# Mutating a minibinder against a GTP-binding protein

The site on this GTP-binding protein posed a problem of mixed chemistry: leucine, methionine and aromatic side chains lay among glutamates, lysines and arginines. A binder had to cover the nonpolar surface while leaving those charges paired or exposed to water.

Target sequence, possibly a single domain: MPANLPPQYFEAEKTCRLAKRPEEKIAALEEMLAIMPKHKGTDHLRAELRGRIAKLTQLATKKSGVHRASMAIEKEGAAQ

Starting minibinder of 94 residues: HKKKKKAEEEEEAEEELGGEDARAFRAFRRIMARYYARRGFNFTREQLRRTAYFNLSLYPDDDDFDEFLARLGGLSADEVAAARRAFAVYRRRQ

The two are predicted to dock like this:
């Protein structure tokens, strides 16, 4: 049962790689998910793409601020 | 014009690599080919090249990339070293 992904999948892949903003990368990953067939054989690959979306979302949050400092402020700020 | 960038840019960048760096990218492509083949996809050589670059593009640092390699599983020490080299070369050229 050979299965290849259509050209549109690889176009979205390229869009993701060239995108500069996390939001654009995430949108491209969602397009890849929409194109990828949904059956048992693709469950793990689709989970991988979703994991990458989650990491990009987390990294965008981390880049916009020092989330560890925010977590620590509750401890240090209250002492002040 | 704009479409020529898709495959040609990746081919041109790979052609410019030295022997050790080129070997690292080929090893990483083989790792990717094995991973996708086990899941039913028989990508062409060009598709594997593009998918390998895609997978290198999503990780901001070595720790996240190492976690990715761990999720692939079954990599030898040589394969891990080659994948790490490919990642470093890719980031340098960004």
């Amino acid at each position: 049962m050979p299965a290849n992904l259509p050209p549109q999948y690889f176009e979205a892949e390229k869009t993701c790689r060239l995108a500069k903003r996390p939001e654009e990368k995430i949108a491209a990953l969602e397009e890849m998910l929409a194109i990828m067939p949904k059956h048992k054989g693709t469950d793990h690959l689709r989970a991988e793409l979703r994991g990458r979306i989650a990491k990009l979302t987390q990294l965008a949050t981390k880049k916009s601020g020092v989330h560890r400092a925010s977590m620590a402020i509750e401890k240090e700020g209250a002492a002040q | 014009h704009k479409k020529k960038k898709k495959a040609e840019e990746e081919e041109e960048a790979e052609e410019e690599l030295g022997g050790e760096d080129a070997r690292a990218f080929r090893a990483f492509r083989r790792i990717m080919a094995r991973y996708y083949a086990r899941r039913g996809f028989n990508f062409t050589r060009e598709q594997l090249r593009r998918t390998a670059y895609f997978n290198l593009s999503l990780y901001p640092d070595d720790d996240d990339f190492d976690e990715f390699l761990a999720r692939l599983g079954g990599l030898s020490a040589d394969e891990v070293a080659a994948a790490r080299r490919a990642f470093a070369v890719y980031r340098r050229r960004q």

All structures and effects described here were predicted, and none was measured. Each candidate carried mutations in the template, the best binder up to that point.

## K5R+Y90F

Binder K5 in helix 1 had no persistent contact, and Y90 in helix 5 grazed target R17. The K5R+Y90F variant's predicted affinity was maintained. Neither replacement engaged the target steadily, consistent with peripheral positions, although binder T51 gained packing against target E13. The template was kept, as after every tie or loss.

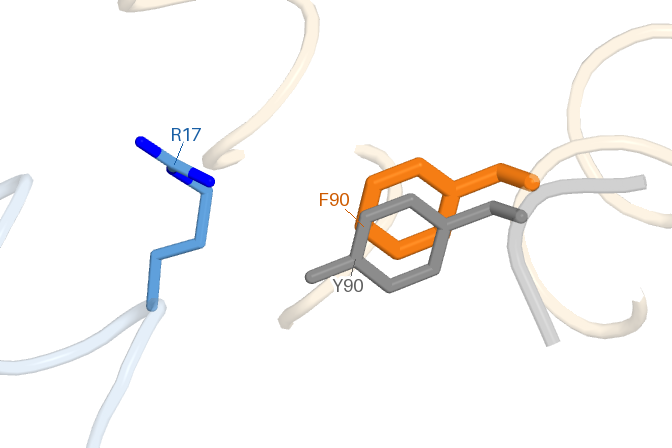
Y90F beside target R17, with the old side chain gray, the new one orange and target residues blue. Throughout, dashed lines are the polar contacts of just the one model drawn; the text counts only contacts that most of the models share.

## N42T

Binder loop residue N42 brushed target N4. Once N42T was made, the modelled interaction was preserved. Threonine only skimmed target P2, A3 and N4, apparently too lightly to matter.

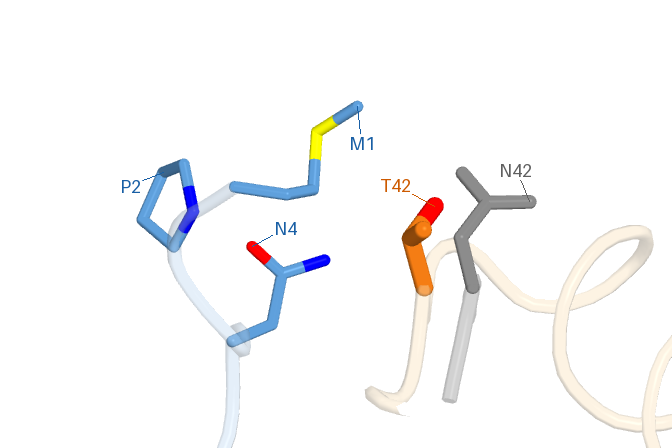
N42T with target M1, P2 and N4.

## K6A

K6, in binder helix 1, lacked a stable target partner. Under K6A, computed affinity barely moved. Alanine rested against target L18, but so small a side chain probably buried little surface.

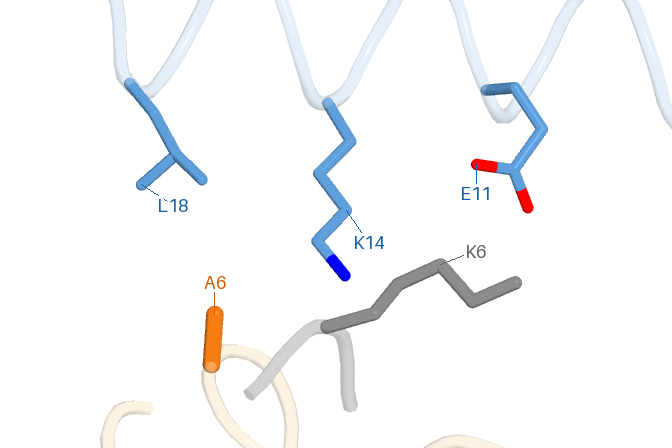
K6A with target E11, K14 and L18.

## E10N+Q47F

Binder E10 in helix 1 made no lasting contact, while Q47 in helix 3 lay against target F10. The E10N+Q47F variant was expected to bind far less strongly. It could not be placed reliably on the target, so no contacts explained the loss. Phenylalanine may have crowded the interface, but neither mutation was tested alone.

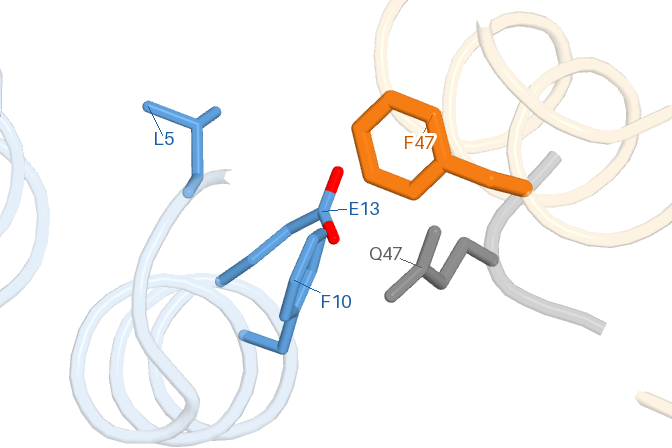
Q47F with target L5, F10 and E13.

## R39G

R39, in binder helix 2, leaned on target L45. The R39G mutation boosted predicted affinity. Glycine formed a backbone-to-backbone hydrogen bond with target G41, suggesting that a small, flexible residue let the main chains approach. This candidate became the template.

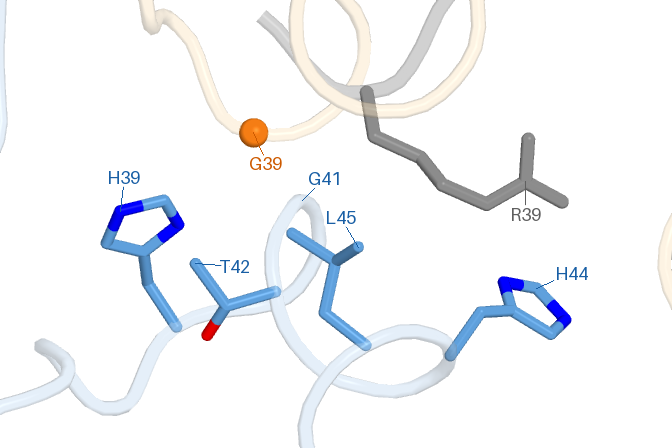
R39G with target H39, G41, T42, H44 and L45.

## N42E

Binder N42 now made backbone hydrogen bonds with target A3 and N4. According to the prediction, N42E bound about as well as the template. Glutamate kept only the bond to N4. Elsewhere, binder T51 gained packing on target E13 and binder R50 lost its salt bridge to target E11, changes that may have balanced out.

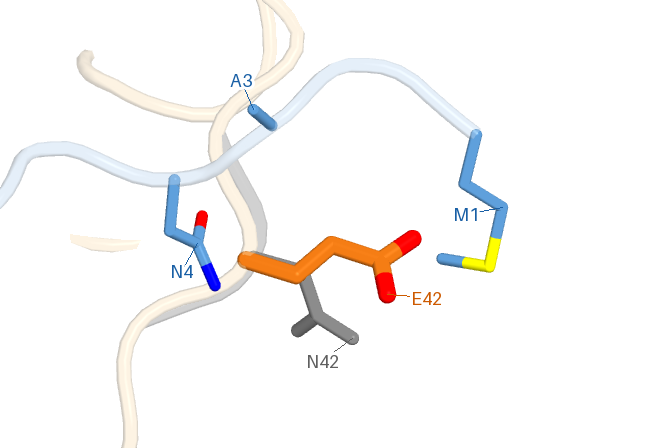
N42E with target M1, A3 and N4.

## Q47E+Y90F

Binder Q47 lay against target F10, and Y90 brushed target R17. The Q47E+Y90F variant's computed affinity was maintained. Glutamate, close to glutamine in shape, kept the F10 contact and hydrogen-bonded to target N4 without evident benefit, while binder F90 had no steady partner.

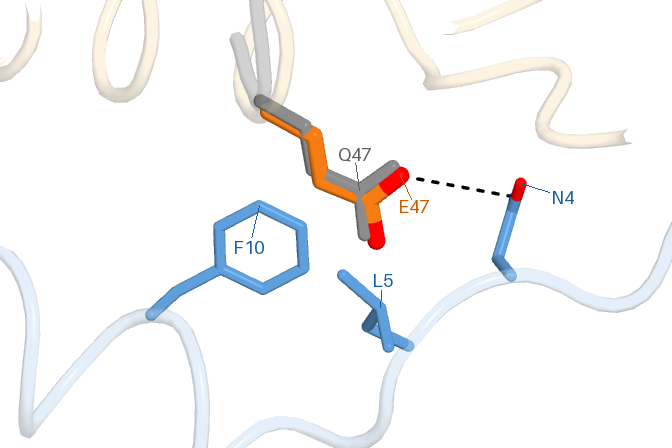
Q47E with target N4, L5 and F10.

## A7D

A7, in binder helix 1, lightly touched target K14 and R17. Once A7D was made, the predicted interaction was preserved. Despite its complementary charge, aspartate only grazed R17 and formed no salt bridge, which may explain the tie.

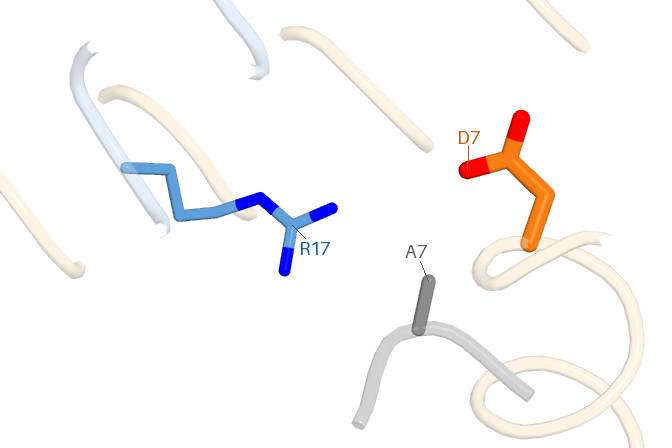
A7D near target R17, with the old binder laid onto the new pose.

## T44L+S57Y

Binder loop residue T44 skimmed target N4, and S57 in helix 3 sat against target R17. Under T44L+S57Y, modelled affinity moved sharply downward. No dependable bound arrangement emerged. Tyrosine may have been too bulky for the serine's place, although the loop mutation could also have been responsible.

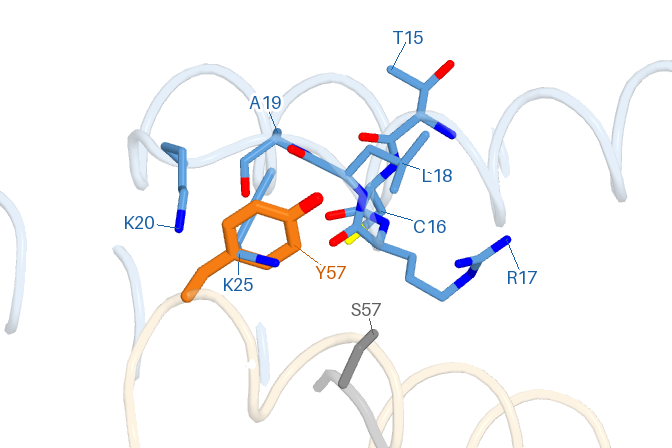
S57Y laid onto the earlier design's pose, with target T15 through K20 and K25.

## S57E

Binder S57, against target R17, was next changed alone. The S57E variant was expected to bind about as strongly as the template. Glutamate retained that contact and formed a salt bridge with target K25, a gain perhaps offset by loss of the bridge between binder R50 and target E11.

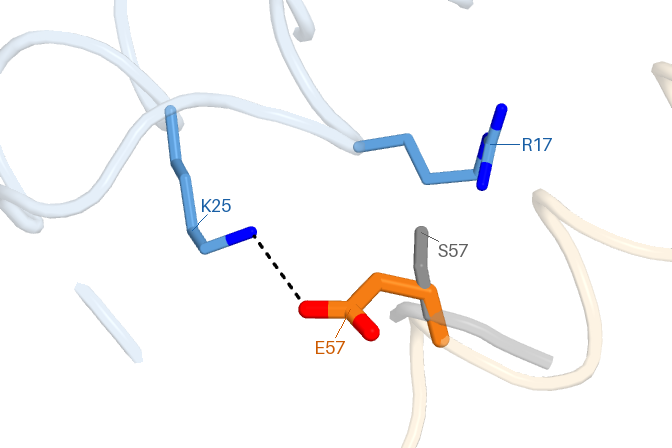
S57E with target R17 and K25.

## K6Q

In this template, binder K6 rested on target L18. The K6Q mutation spared predicted affinity. That contact disappeared, as did the bridge from binder R50 to target E11, suggesting that neither contributed much.

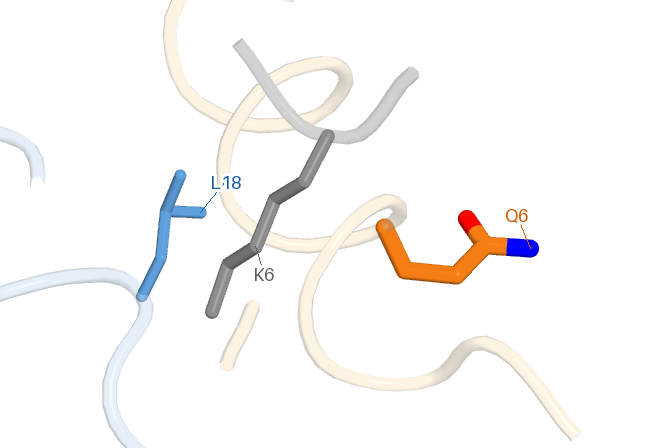
K6Q with target L18.

## Y53L+D64E

Binder Y53 in helix 3 packed against target R17, while D64 in helix 4 formed salt bridges with target R52 and K55. According to the prediction, Y53L+D64E bound better than the template. Leucine preserved the R17 contact, and glutamate kept both bridges while adding packing against K55. Its extra methylene may have improved the fit, but the two contributions were not separated. Both mutations were carried forward.

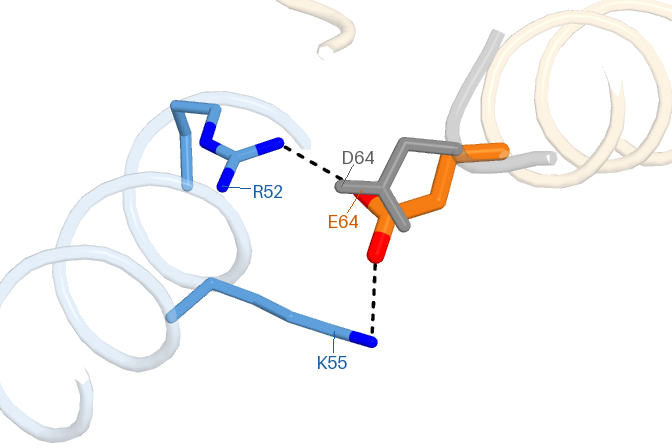
D64E with target R52 and K55.

## F68D

F68, in binder helix 4, lay against target E48. The F68D variant's computed affinity decreased. Aspartate paired with target R52 but put a negative charge beside E48. Binder F54 lost contact with target L49, and binder Y59 lost its hydrogen bond to E48. Repulsion and the missing ring probably outweighed the gains, which included binder A7 meeting target K14.

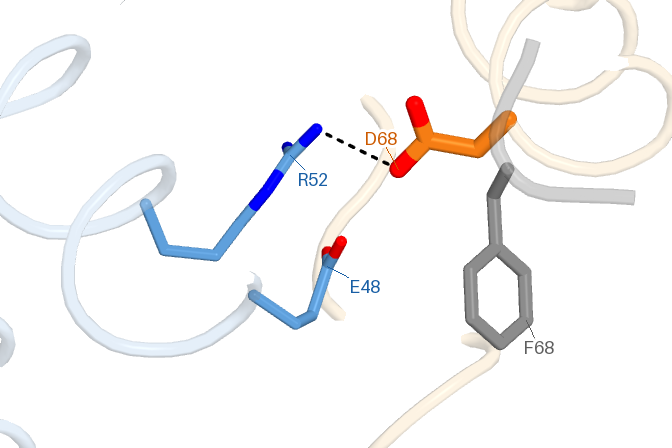
F68D with target E48 and R52.

## N42V

Binder N42 held a backbone hydrogen bond to target N4. Once N42V was made, the modelled interaction was preserved. Valine had no persistent contact, and binder R50 again lost its bridge to target E11. With threonine and glutamate also tolerated, side-chain identity seemed unimportant here.

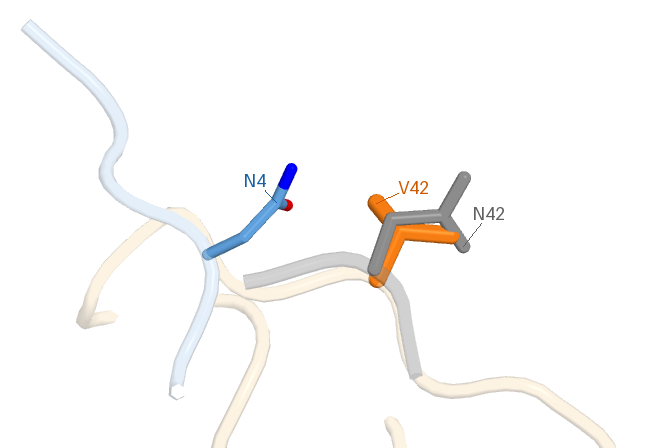
N42V with target N4.

## N55Y

N55, in binder helix 3, had no stable contact with the target. Under N55Y, predicted affinity moved upward. Tyrosine only brushed target L45, E48 and L49, but contacts appeared elsewhere: a salt bridge from binder E11 to target R17, a hydrogen bond from binder Y36 to target Y9, and a backbone hydrogen bond from binder F43 to target N4. The larger side chain may have adjusted how the binder sat. The mutation entered the template.

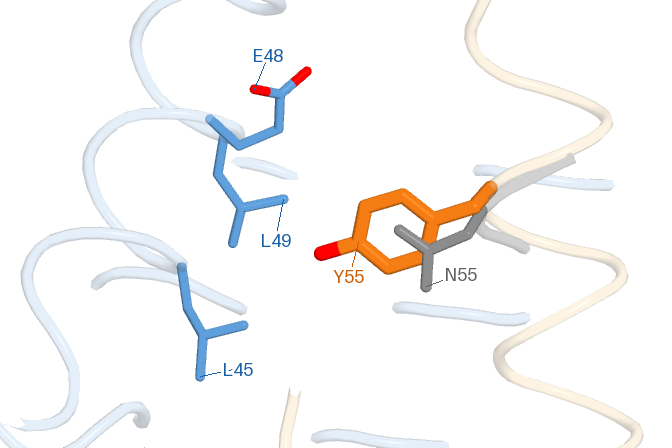
N55Y with target L45, E48 and L49.

## R38K+F54L

Binder R38 in helix 2 rested on target H44, while F54 in helix 3 nestled among target E13, C16, L29, M32 and L49. The R38K+F54L variant was expected to bind less strongly. Lysine kept the H44 contact. Leucine met target E13, C16, R17 and M32 but no longer reached L29 or L49. Binder E11 and S57 also lost target R17, and binder F43 lost its bond to target N4. Poorer filling of the hydrophobic patch was the likelier cause, though F54L was not isolated.

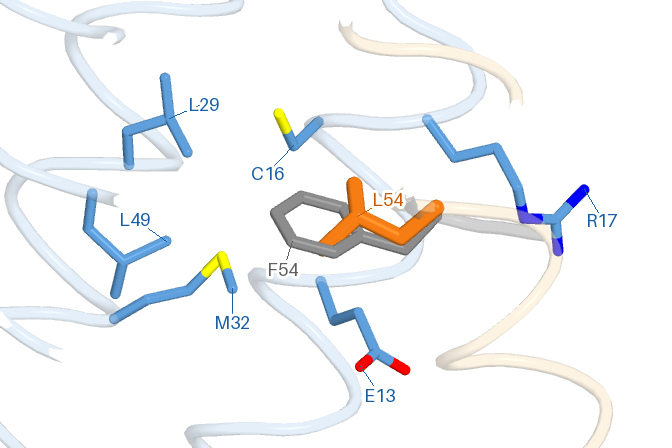
F54L with target E13, C16, R17, L29, M32 and L49.

## The resulting design

The best design combined R39G+Y53L+N55Y+D64E and was predicted to bind far better than the starting minibinder.

Final sequence: HKKKKKAEEEEEAEEELGGEDARAFRAFRRIMARYYARGGFNFTREQLRRTALFYLSLYPDDDEFDEFLARLGGLSADEVAAARRAFAVYRRRQ

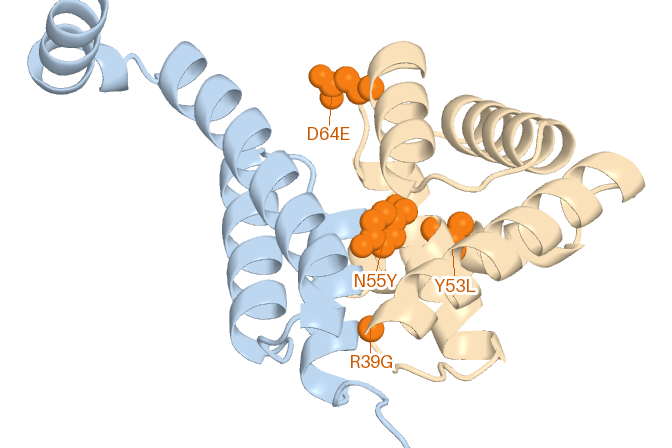
The final complex, with the target pale blue, the binder pale orange and side chains differing from the start as orange spheres.

The predictions favored aromatic side chains over the target's nonpolar surface: binder F54 reaching target L29, M32 and L49, binder Y35, Y36 and F41 around target L45, and binder F43 on target L5 and F10. Of these, only F54 was varied. They also favored glycine at binder position 39 and tyrosine at 55. Among the charged residues, binder E64 paired with target R52 and K55, binder Y59, F68 and R71 engaged target E48, and leucine at 53 sufficed against target R17.

Binder positions 5, 6, 7, 42 and 90 tolerated the substitutions tried, and 47 and 57 accepted glutamate. The predictions disfavored aspartate at 68, beside target E48. On the weaker evidence of paired mutations, they also argued against shrinking binder F54 or placing bulky aromatic rings at 47 and 57.